# A minibinder for a RelE/ParE family toxin

The target is a type II toxin-antitoxin system RelE/ParE family toxin from Actinomycetes.

Target sequence: MSDAAWPARLSPKALGVLDALPEPVRETLRDVLDIASRDPWSFPAFDRRDPEGEDVRSAAIGHLTAVYWINRAAARLHVIDIVWLG

Starting binder sequence: ETAEELFEKLRKATFESGKAKIVSKILRIYGESKDEKLKREIVKETKEYVRKEKGYARDLLINALEEMN

Predicted starting complex, target first:
Amino acid sequence: MSDAAWPARLSPKALGVLDALPEPVRETLRDVLDIASRDPWSFPAFDRRDPEGEDVRSAAIGHLTAVYWINRAAARLHVIDIVWLG
Amino acid sequence: ETAEELFEKLRKATFESGKAKIVSKILRIYGESKDEKLKREIVKETKEYVRKEKGYARDLLINALEEMN
Repeated sequence: MSDAAWPARLSPKALGVLDALPEPVRETLRDVLDIASRDPWSFPAFDRRDPEGEDVRSAAIGHLTAVYWINRAAARLHVIDIVWLG
Repeated sequence: ETAEELFEKLRKATFESGKAKIVSKILRIYGESKDEKLKREIVKETKEYVRKEKGYARDLLINALEEMN
């Protein structure tokens, strides 16, 4: 029971980006989100200058970055932005 | 603490990522409160924030409210 992963939900903005990603990049995103779902704080904080920002993480691999919020109340990740720079 | 006060703190926060902590507090209060008037005021203020503002806090509120049932 306590070992449940934190399922990820994509925002409308993130869904728009996802639809435009090349298939290999989509697979990378899925892998990244699988890792985040099992260990939400394993990726670095989005803005290290922000002492209050520990629950917003930035998962970057190559030119792909996913920004997600760890919603503790819902036990869920919310992907709020995806940036693909080719 | 009132809904207006919580959302004022949210608007005044310097860092967009730090607003996530305030959003989390708002959602915790919403989920734990038995005060139906406060819960309605939080929903009202959330809709107003979503309509007027931009940034990640707006996106967080949209997504998180879907989970409040």

Every structure and binding change here is a computational prediction, not an observation.

## Binder helices 2 and 4 and the loop at position 15

Take the starting binder as the reference, and change F to W at position 15, S to Y at 17, L to I at 60 and E to I at 67. Does this mutant bind more or less avidly? Less avidly, by prediction. Position 15 lies in a loop, 17 in helix 2, and the other two in helix 4. Neither binder can be placed reliably on the target, so contacts cannot explain the loss.

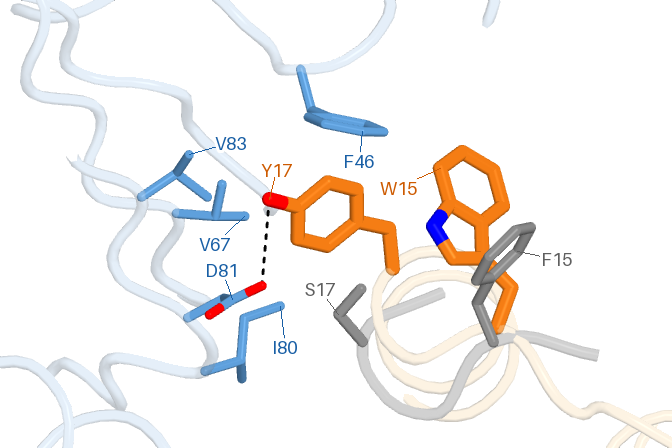
S to Y at 17 and F to W at 15, with the old binder overlaid on the new pose, old side chains in gray, new ones in orange, and target F46, V67, I80, D81 and V83 in blue. Here and below, any dashes link polar atoms that lie close in one sampled model; the text goes by what most predictions agree on, which may be fewer bonds.

Is E to D at position 67 likely to make the binder stickier? No, predicted binding is about unchanged. The edit shortens a helix 4 side chain while keeping its negative charge, and the binding geometry remains uncertain.

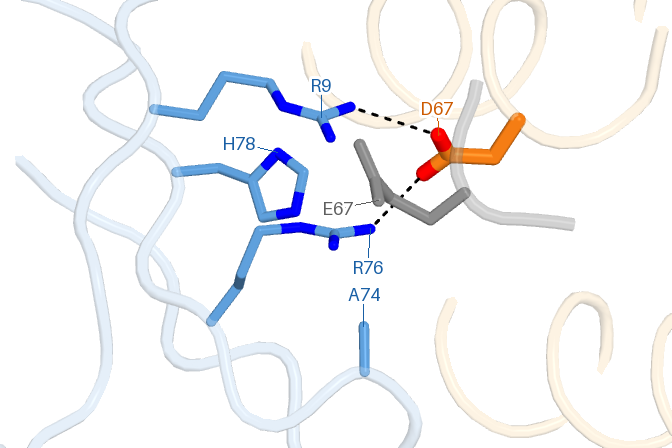
E to D at 67, with target R9, A74, R76 and H78.

Tell me, does F to L at position 15 compromise binding? Yes, it is predicted to. The loop trades an aromatic ring for a smaller hydrophobic group, but without a dependable structure we cannot say what that costs at the interface.

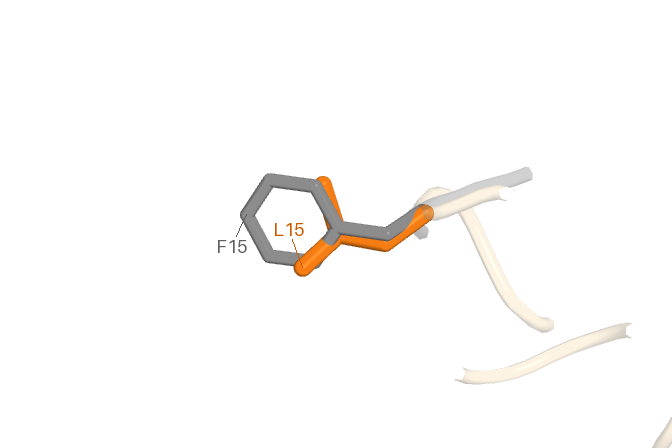
F to L at 15, with the old binder overlaid on the new pose and no target residue near enough to draw.

After S to K at position 17, does the binder attach better? No, it is expected to attach less well. A small hydroxyl side chain on helix 2 becomes long and positive. Placement is again too uncertain to supply a reason, and the starting binder remains the reference.

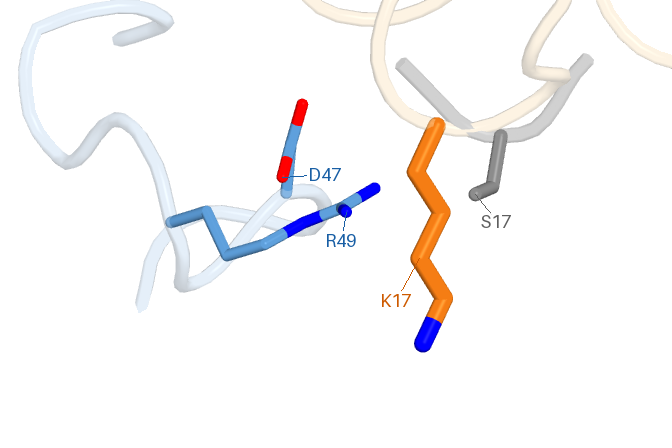
S to K at 17, with the old binder overlaid on the new pose, beside target D47 and R49.

Now change G to T at position 18, G to L at 31, V to K at 43 and D to Q at 59. Is binding more avid or less? More avid, the prediction says, and the binder now has a well-defined position on the target.

On binder helix 2, T18 hydrogen-bonds to target D50, including through the backbone, and rests against target E52, while L31 meets target A73. Binder Q59, on helix 4, lies against target S11 and I80. Binder K43, on helix 3, makes no lasting contact. Replacing glycines may steady helix 2, and removing an aspartate may suit this acidic site, but no edit can be credited alone. All four pass into the new reference.

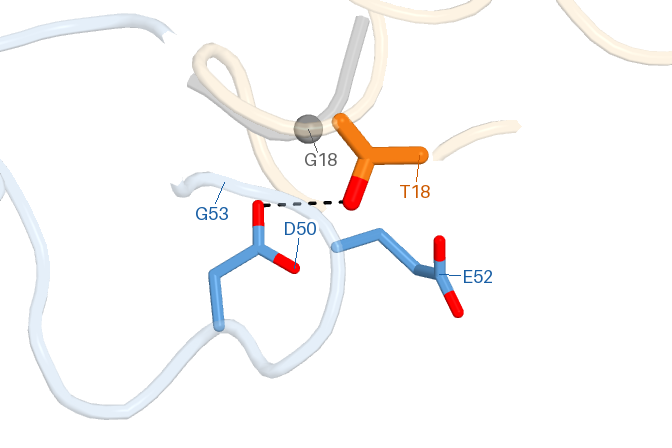
G to T at 18, with target D50, E52 and G53.

## The target's strands around W69 and I80

Would Y to R at position 56 make the binder stickier? No, it is predicted to be less sticky. In the reference, binder Y56 reaches from helix 4 to nestle against target F46, V67, I80 and D81, and hydrogen-bonds to D81. Arginine could in principle pair with that aspartate, yet the mutant has no reliable placement. The likely lesson is that this largely hydrophobic patch needs the ring as well as a polar tip.

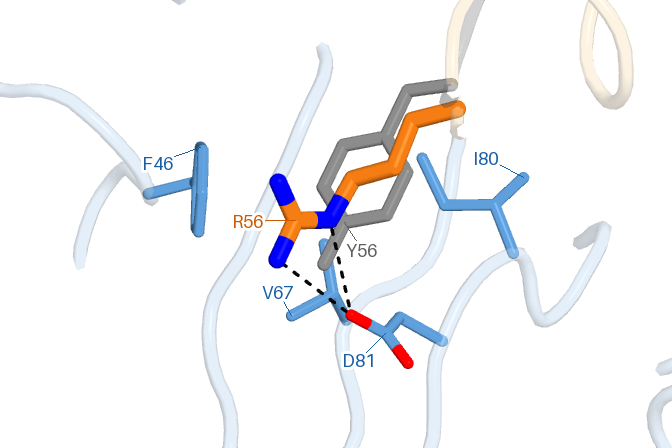
Y to R at 56, with target F46, V67, I80 and D81.

Consider T to F at position 18, Y to I at 56, L to W at 60 and N to H at 63. Do they compromise binding? Yes, modelled binding weakens, and the new contacts are uncertain. The edits remove the hydroxyls that binder T18 and Y56 offer to target D50 and D81. They also add bulk where binder L60 meets target W69 and binder N63 meets target W69 and H78. Lost hydrogen bonds, crowding or both could be responsible.

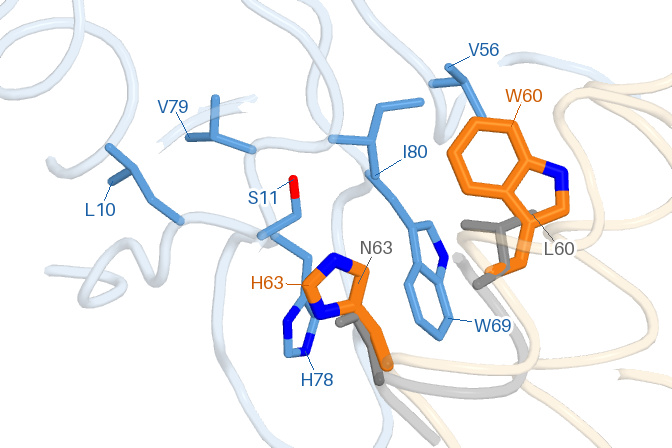
N to H at 63 and L to W at 60, with target residues including S11, W69, H78 and I80.

Could you say whether A to Y at position 20 helps the binder attach? No, it attaches far less well in the prediction. Binder A20, on helix 2, sets its methyl group against target W69. The mutant yields no trustworthy complex, but a reasonable inference is that a space suited to alanine cannot take a tyrosine ring.

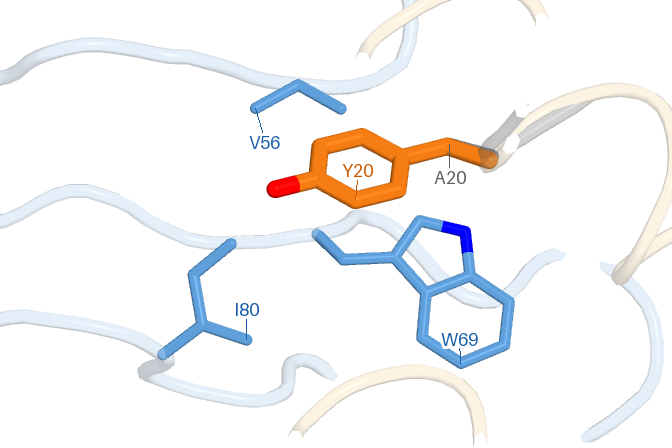
A to Y at 20, overlaid on the reference pose, with target V56, W69 and I80.

What about S to P at position 17, L to I at 31, Y to E at 56 and A to I at 64: is this mutant likely to be stickier? No, it is computed to be far less sticky, with no clear binding geometry. In the reference, binder S17 hydrogen-bonds to target D50 and touches target G53 and V56, binder L31 meets target A73, and binder A64 grazes target W69. Proline lacks serine's hydroxyl, and glutamate at 56 would replace the ring with a negative charge beside target D81. Both are plausible causes, though the four edits cannot be separated.

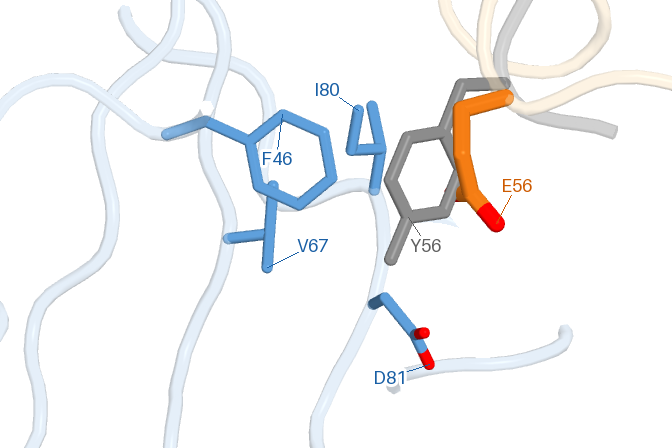
Y to E at 56, overlaid on the reference pose, with target F46, V67, I80 and D81.

Does S to F at position 24 compromise binding? Yes, severely, according to the prediction. Binder S24, on helix 2, only brushes target W69, R72 and A73, and with phenylalanine there the binder's placement becomes doubtful. Light contact need not mean spare room: the serine may fit precisely because it is small.

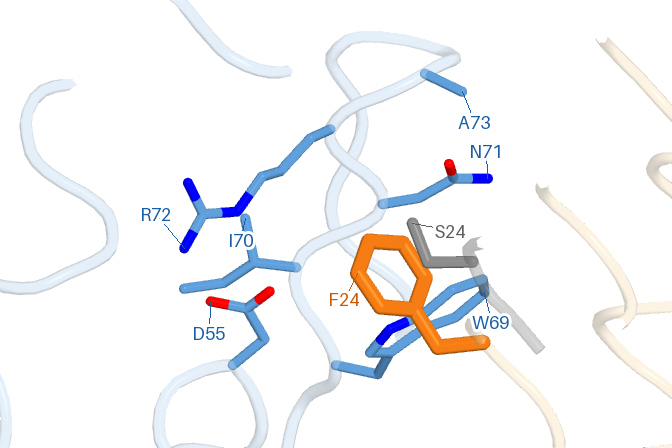
S to F at 24, with target residues including W69, R72 and A73.

## The target's loop at R49 and D50

With F to T at position 15, does the binder attach better than before? No, predicted attachment is far poorer. In the reference, binder F15 lies against target R49 and D50. An aromatic face can cover the flat, extended side chain of an arginine, which a small, polar threonine probably cannot do. The mutant's own contacts are unresolved.

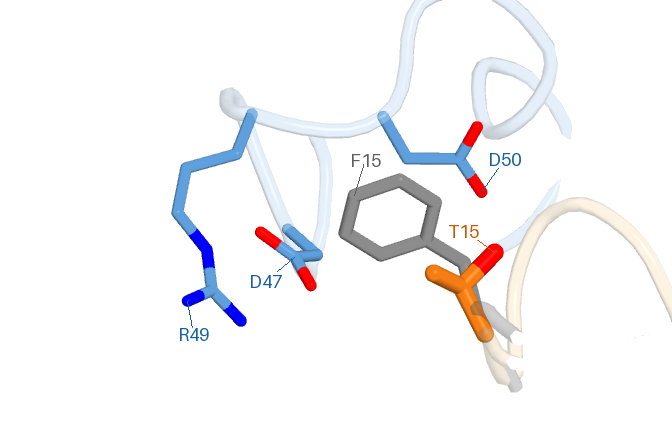
F to T at 15, overlaid on the reference pose, with target D47, R49 and D50.

And with F to I at position 15, does it bind more or less avidly? Less avidly, as modelled, though the drop is smaller than with threonine. We cannot tell whether isoleucine still reaches target R49 and D50. Its hydrophobic bulk may partly stand in for phenylalanine, but together with the earlier leucine mutant, it suggests that shape matters too.

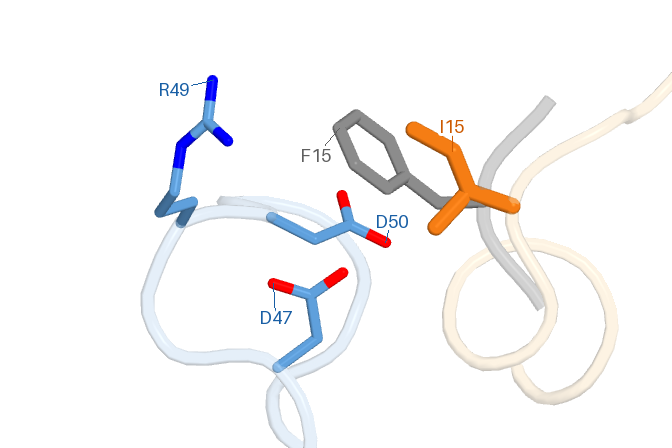
F to I at 15, with target D47, R49 and D50.

Are F to V at position 15, A to M at 20, L to F at 60 and E to D at 67 likely to give a stickier binder? No, it is expected to be far less sticky, and no credible arrangement emerges. The ring facing target R49 and D50 is gone, and two side chains facing target W69 grow. Binder E67, which touches target A74 and forms a salt bridge with target R76, gets shorter. The single-edit mutants cast suspicion on positions 15 and 20, without isolating these particular edits.

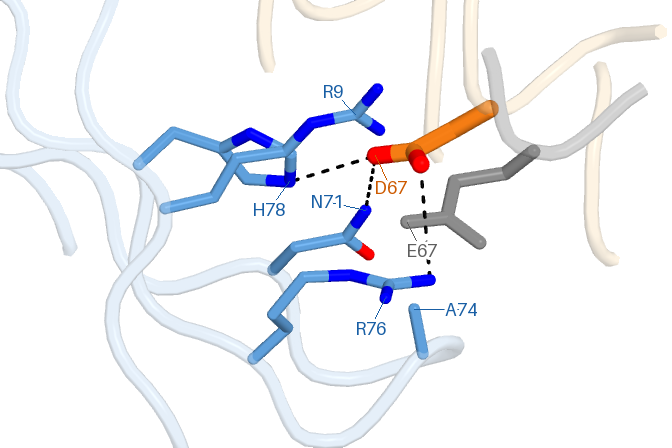
E to D at 67, with target R9, N71, A74, R76 and H78.

## Along binder helix 4 and across to helix 2

Tell me whether E to K at position 66 compromises binding. It does, by prediction. Binder E66 forms a salt bridge with target R9, whereas K66 only skims target P12. Elsewhere, binder K21 gains contact with target E54 and binder N63 gains a hydrogen bond to target H78, while binder Q59 loses target S11. Those gains apparently do not repay the cost of turning an attractive charge pair into two positive charges.

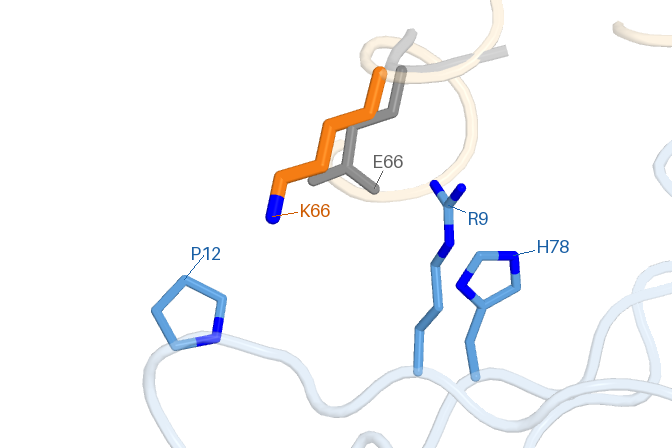
E to K at 66, with target R9, P12 and H78.

Does L to V at position 60 compromise binding? It does not; predicted binding is far stronger, and this mutant becomes the reference. Both side chains rest on target W69, and binder K21 now also reaches target E52. Such a modest shift in contacts does not fully explain so large a gain. Perhaps the shorter valine lets helix 4 settle more comfortably against the tryptophan. That fits the poorer mutants carrying isoleucine, tryptophan or phenylalanine here, although each had other edits too.

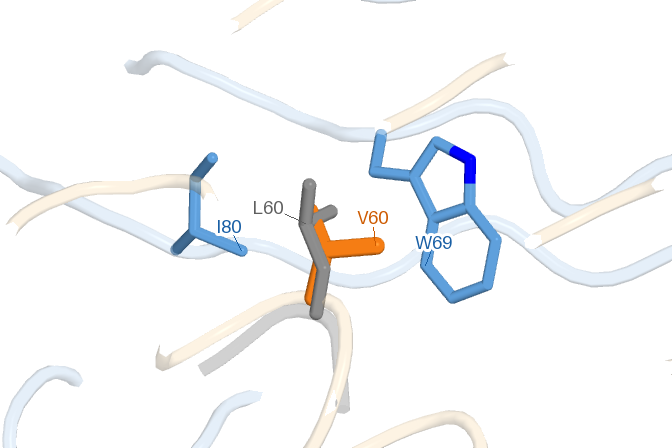
L to V at 60, with target W69 and I80.

After F to W at position 15, T to V at 18, V to E at 23 and E to H at 67, does the binder attach better? No, it is predicted to attach far less well, and its position is no longer well defined. In the reference, binder F15 covers target D47, R49 and D50, and tryptophan may fit there differently. Valine at 18 has no hydroxyl for target D50. Glutamate at 23 puts a charge where binder V23 meets target W69, and histidine at 67 removes the acid paired with target R76. Any of these could contribute.

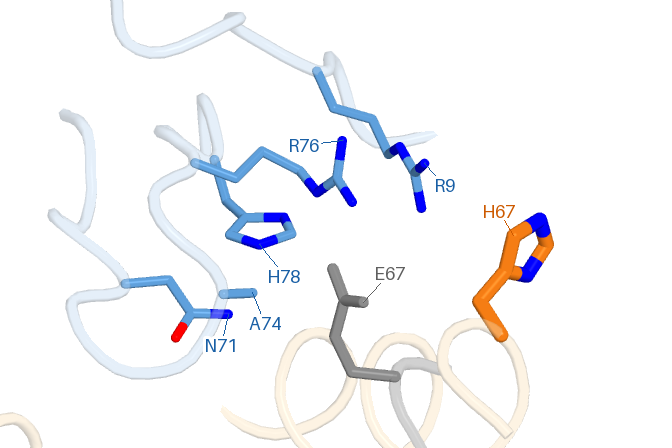
E to H at 67, overlaid on the reference pose, with target R9, N71, A74, R76 and H78.

May I ask whether N to V at position 63 makes binding more or less avid? More avid, as computed, and the edit joins the reference. Binder V63 keeps the asparagine's contacts with target W69 and H78 and adds target S11. Along helix 4, binder Q59 gains target K13, binder V60 gains target I80, and binder I62 gains target P12, while binder E67 loses target A74. A compact nonpolar side chain probably suits the two aromatic rings better than an amide, and may help seat the whole helix.

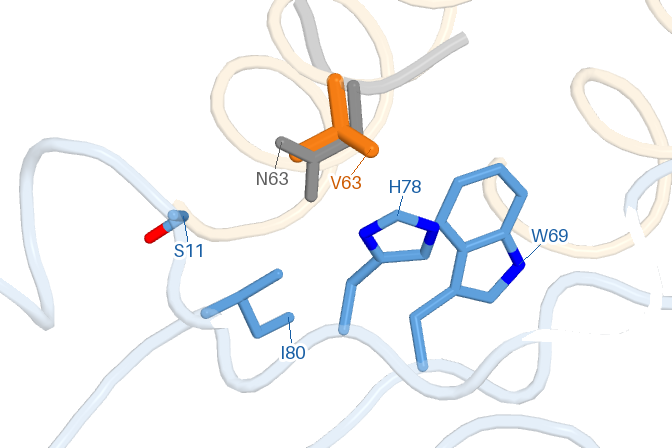
N to V at 63, with target S11, W69, H78 and I80.

Would S to T at position 17, T to S at 18, R to K at 28 and E to D at 67 make the binder stickier? No, it is predicted to be less sticky. Binder T17 keeps the serine's contacts and adds target F46. Binder S18 retains the backbone hydrogen bond to target D50 and the contact with target E52, but loses the other hydrogen bond to D50. Binder K28 grazes target A73, where the arginine also brushed target R72.

On helix 4, binder D67 keeps the salt bridge to target R76 and adds a hydrogen bond to target N71. Binder A64 gains target W69, but binder V60 loses target I80. The losses at binder positions 18 and 60 may outweigh the additions, though no single edit can be blamed.

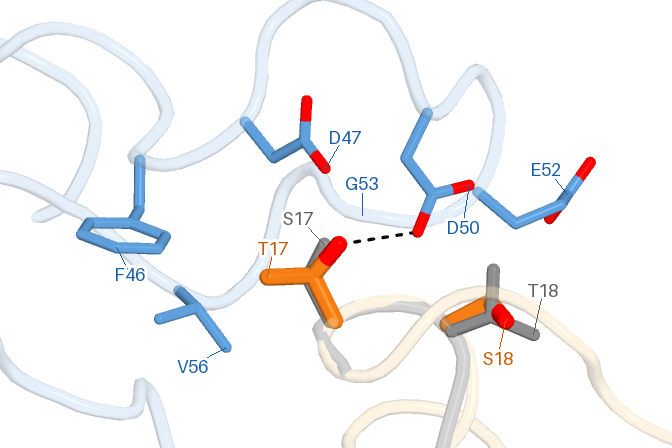
S to T at 17 and T to S at 18, with target F46, D47, D50, E52, G53 and V56.

## The interface as a whole

The best design of the series carries G to T at position 18, G to L at 31, V to K at 43, D to Q at 59, L to V at 60 and N to V at 63. It is predicted to bind far better than the starting binder, and its interface is modelled with confidence.

Its sequence: ETAEELFEKLRKATFESTKAKIVSKILRIYLESKDEKLKREIKKETKEYVRKEKGYARQVLIVALEEMN

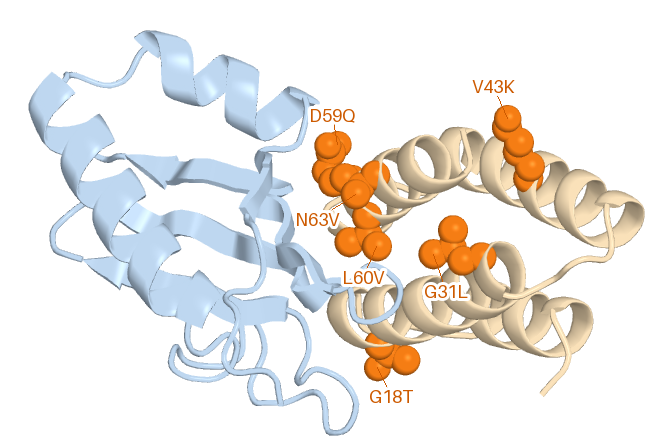
The whole final complex, with the target in pale blue, the binder in pale orange and side chains that differ from the start as orange spheres.

So what does this target want? Around target W69, the predictions favor compact hydrophobic side chains: binder A20, V23, V60 and V63, with single edits supporting valine at 60 and 63. They favor tyrosine at binder position 56, offering a ring to target F46, V67 and I80 and a hydrogen bond to target D81. Binder L27 and L31 add nonpolar contact with target A73.

Along the target loop from D47 to E54, the favored binder has phenylalanine at 15, serine at 17 and threonine at 18, the latter two hydrogen-bonding to target D50. Complementary charges complete the modelled interface, with binder K21 pairing with target E52 and E54, and binder E67 with target R76.

On the binder, the predictions argue against bulky rings at 20 and 24, smaller nonaromatic replacements for F15, a charged residue in place of Y56, and reversing the negative charge at 66.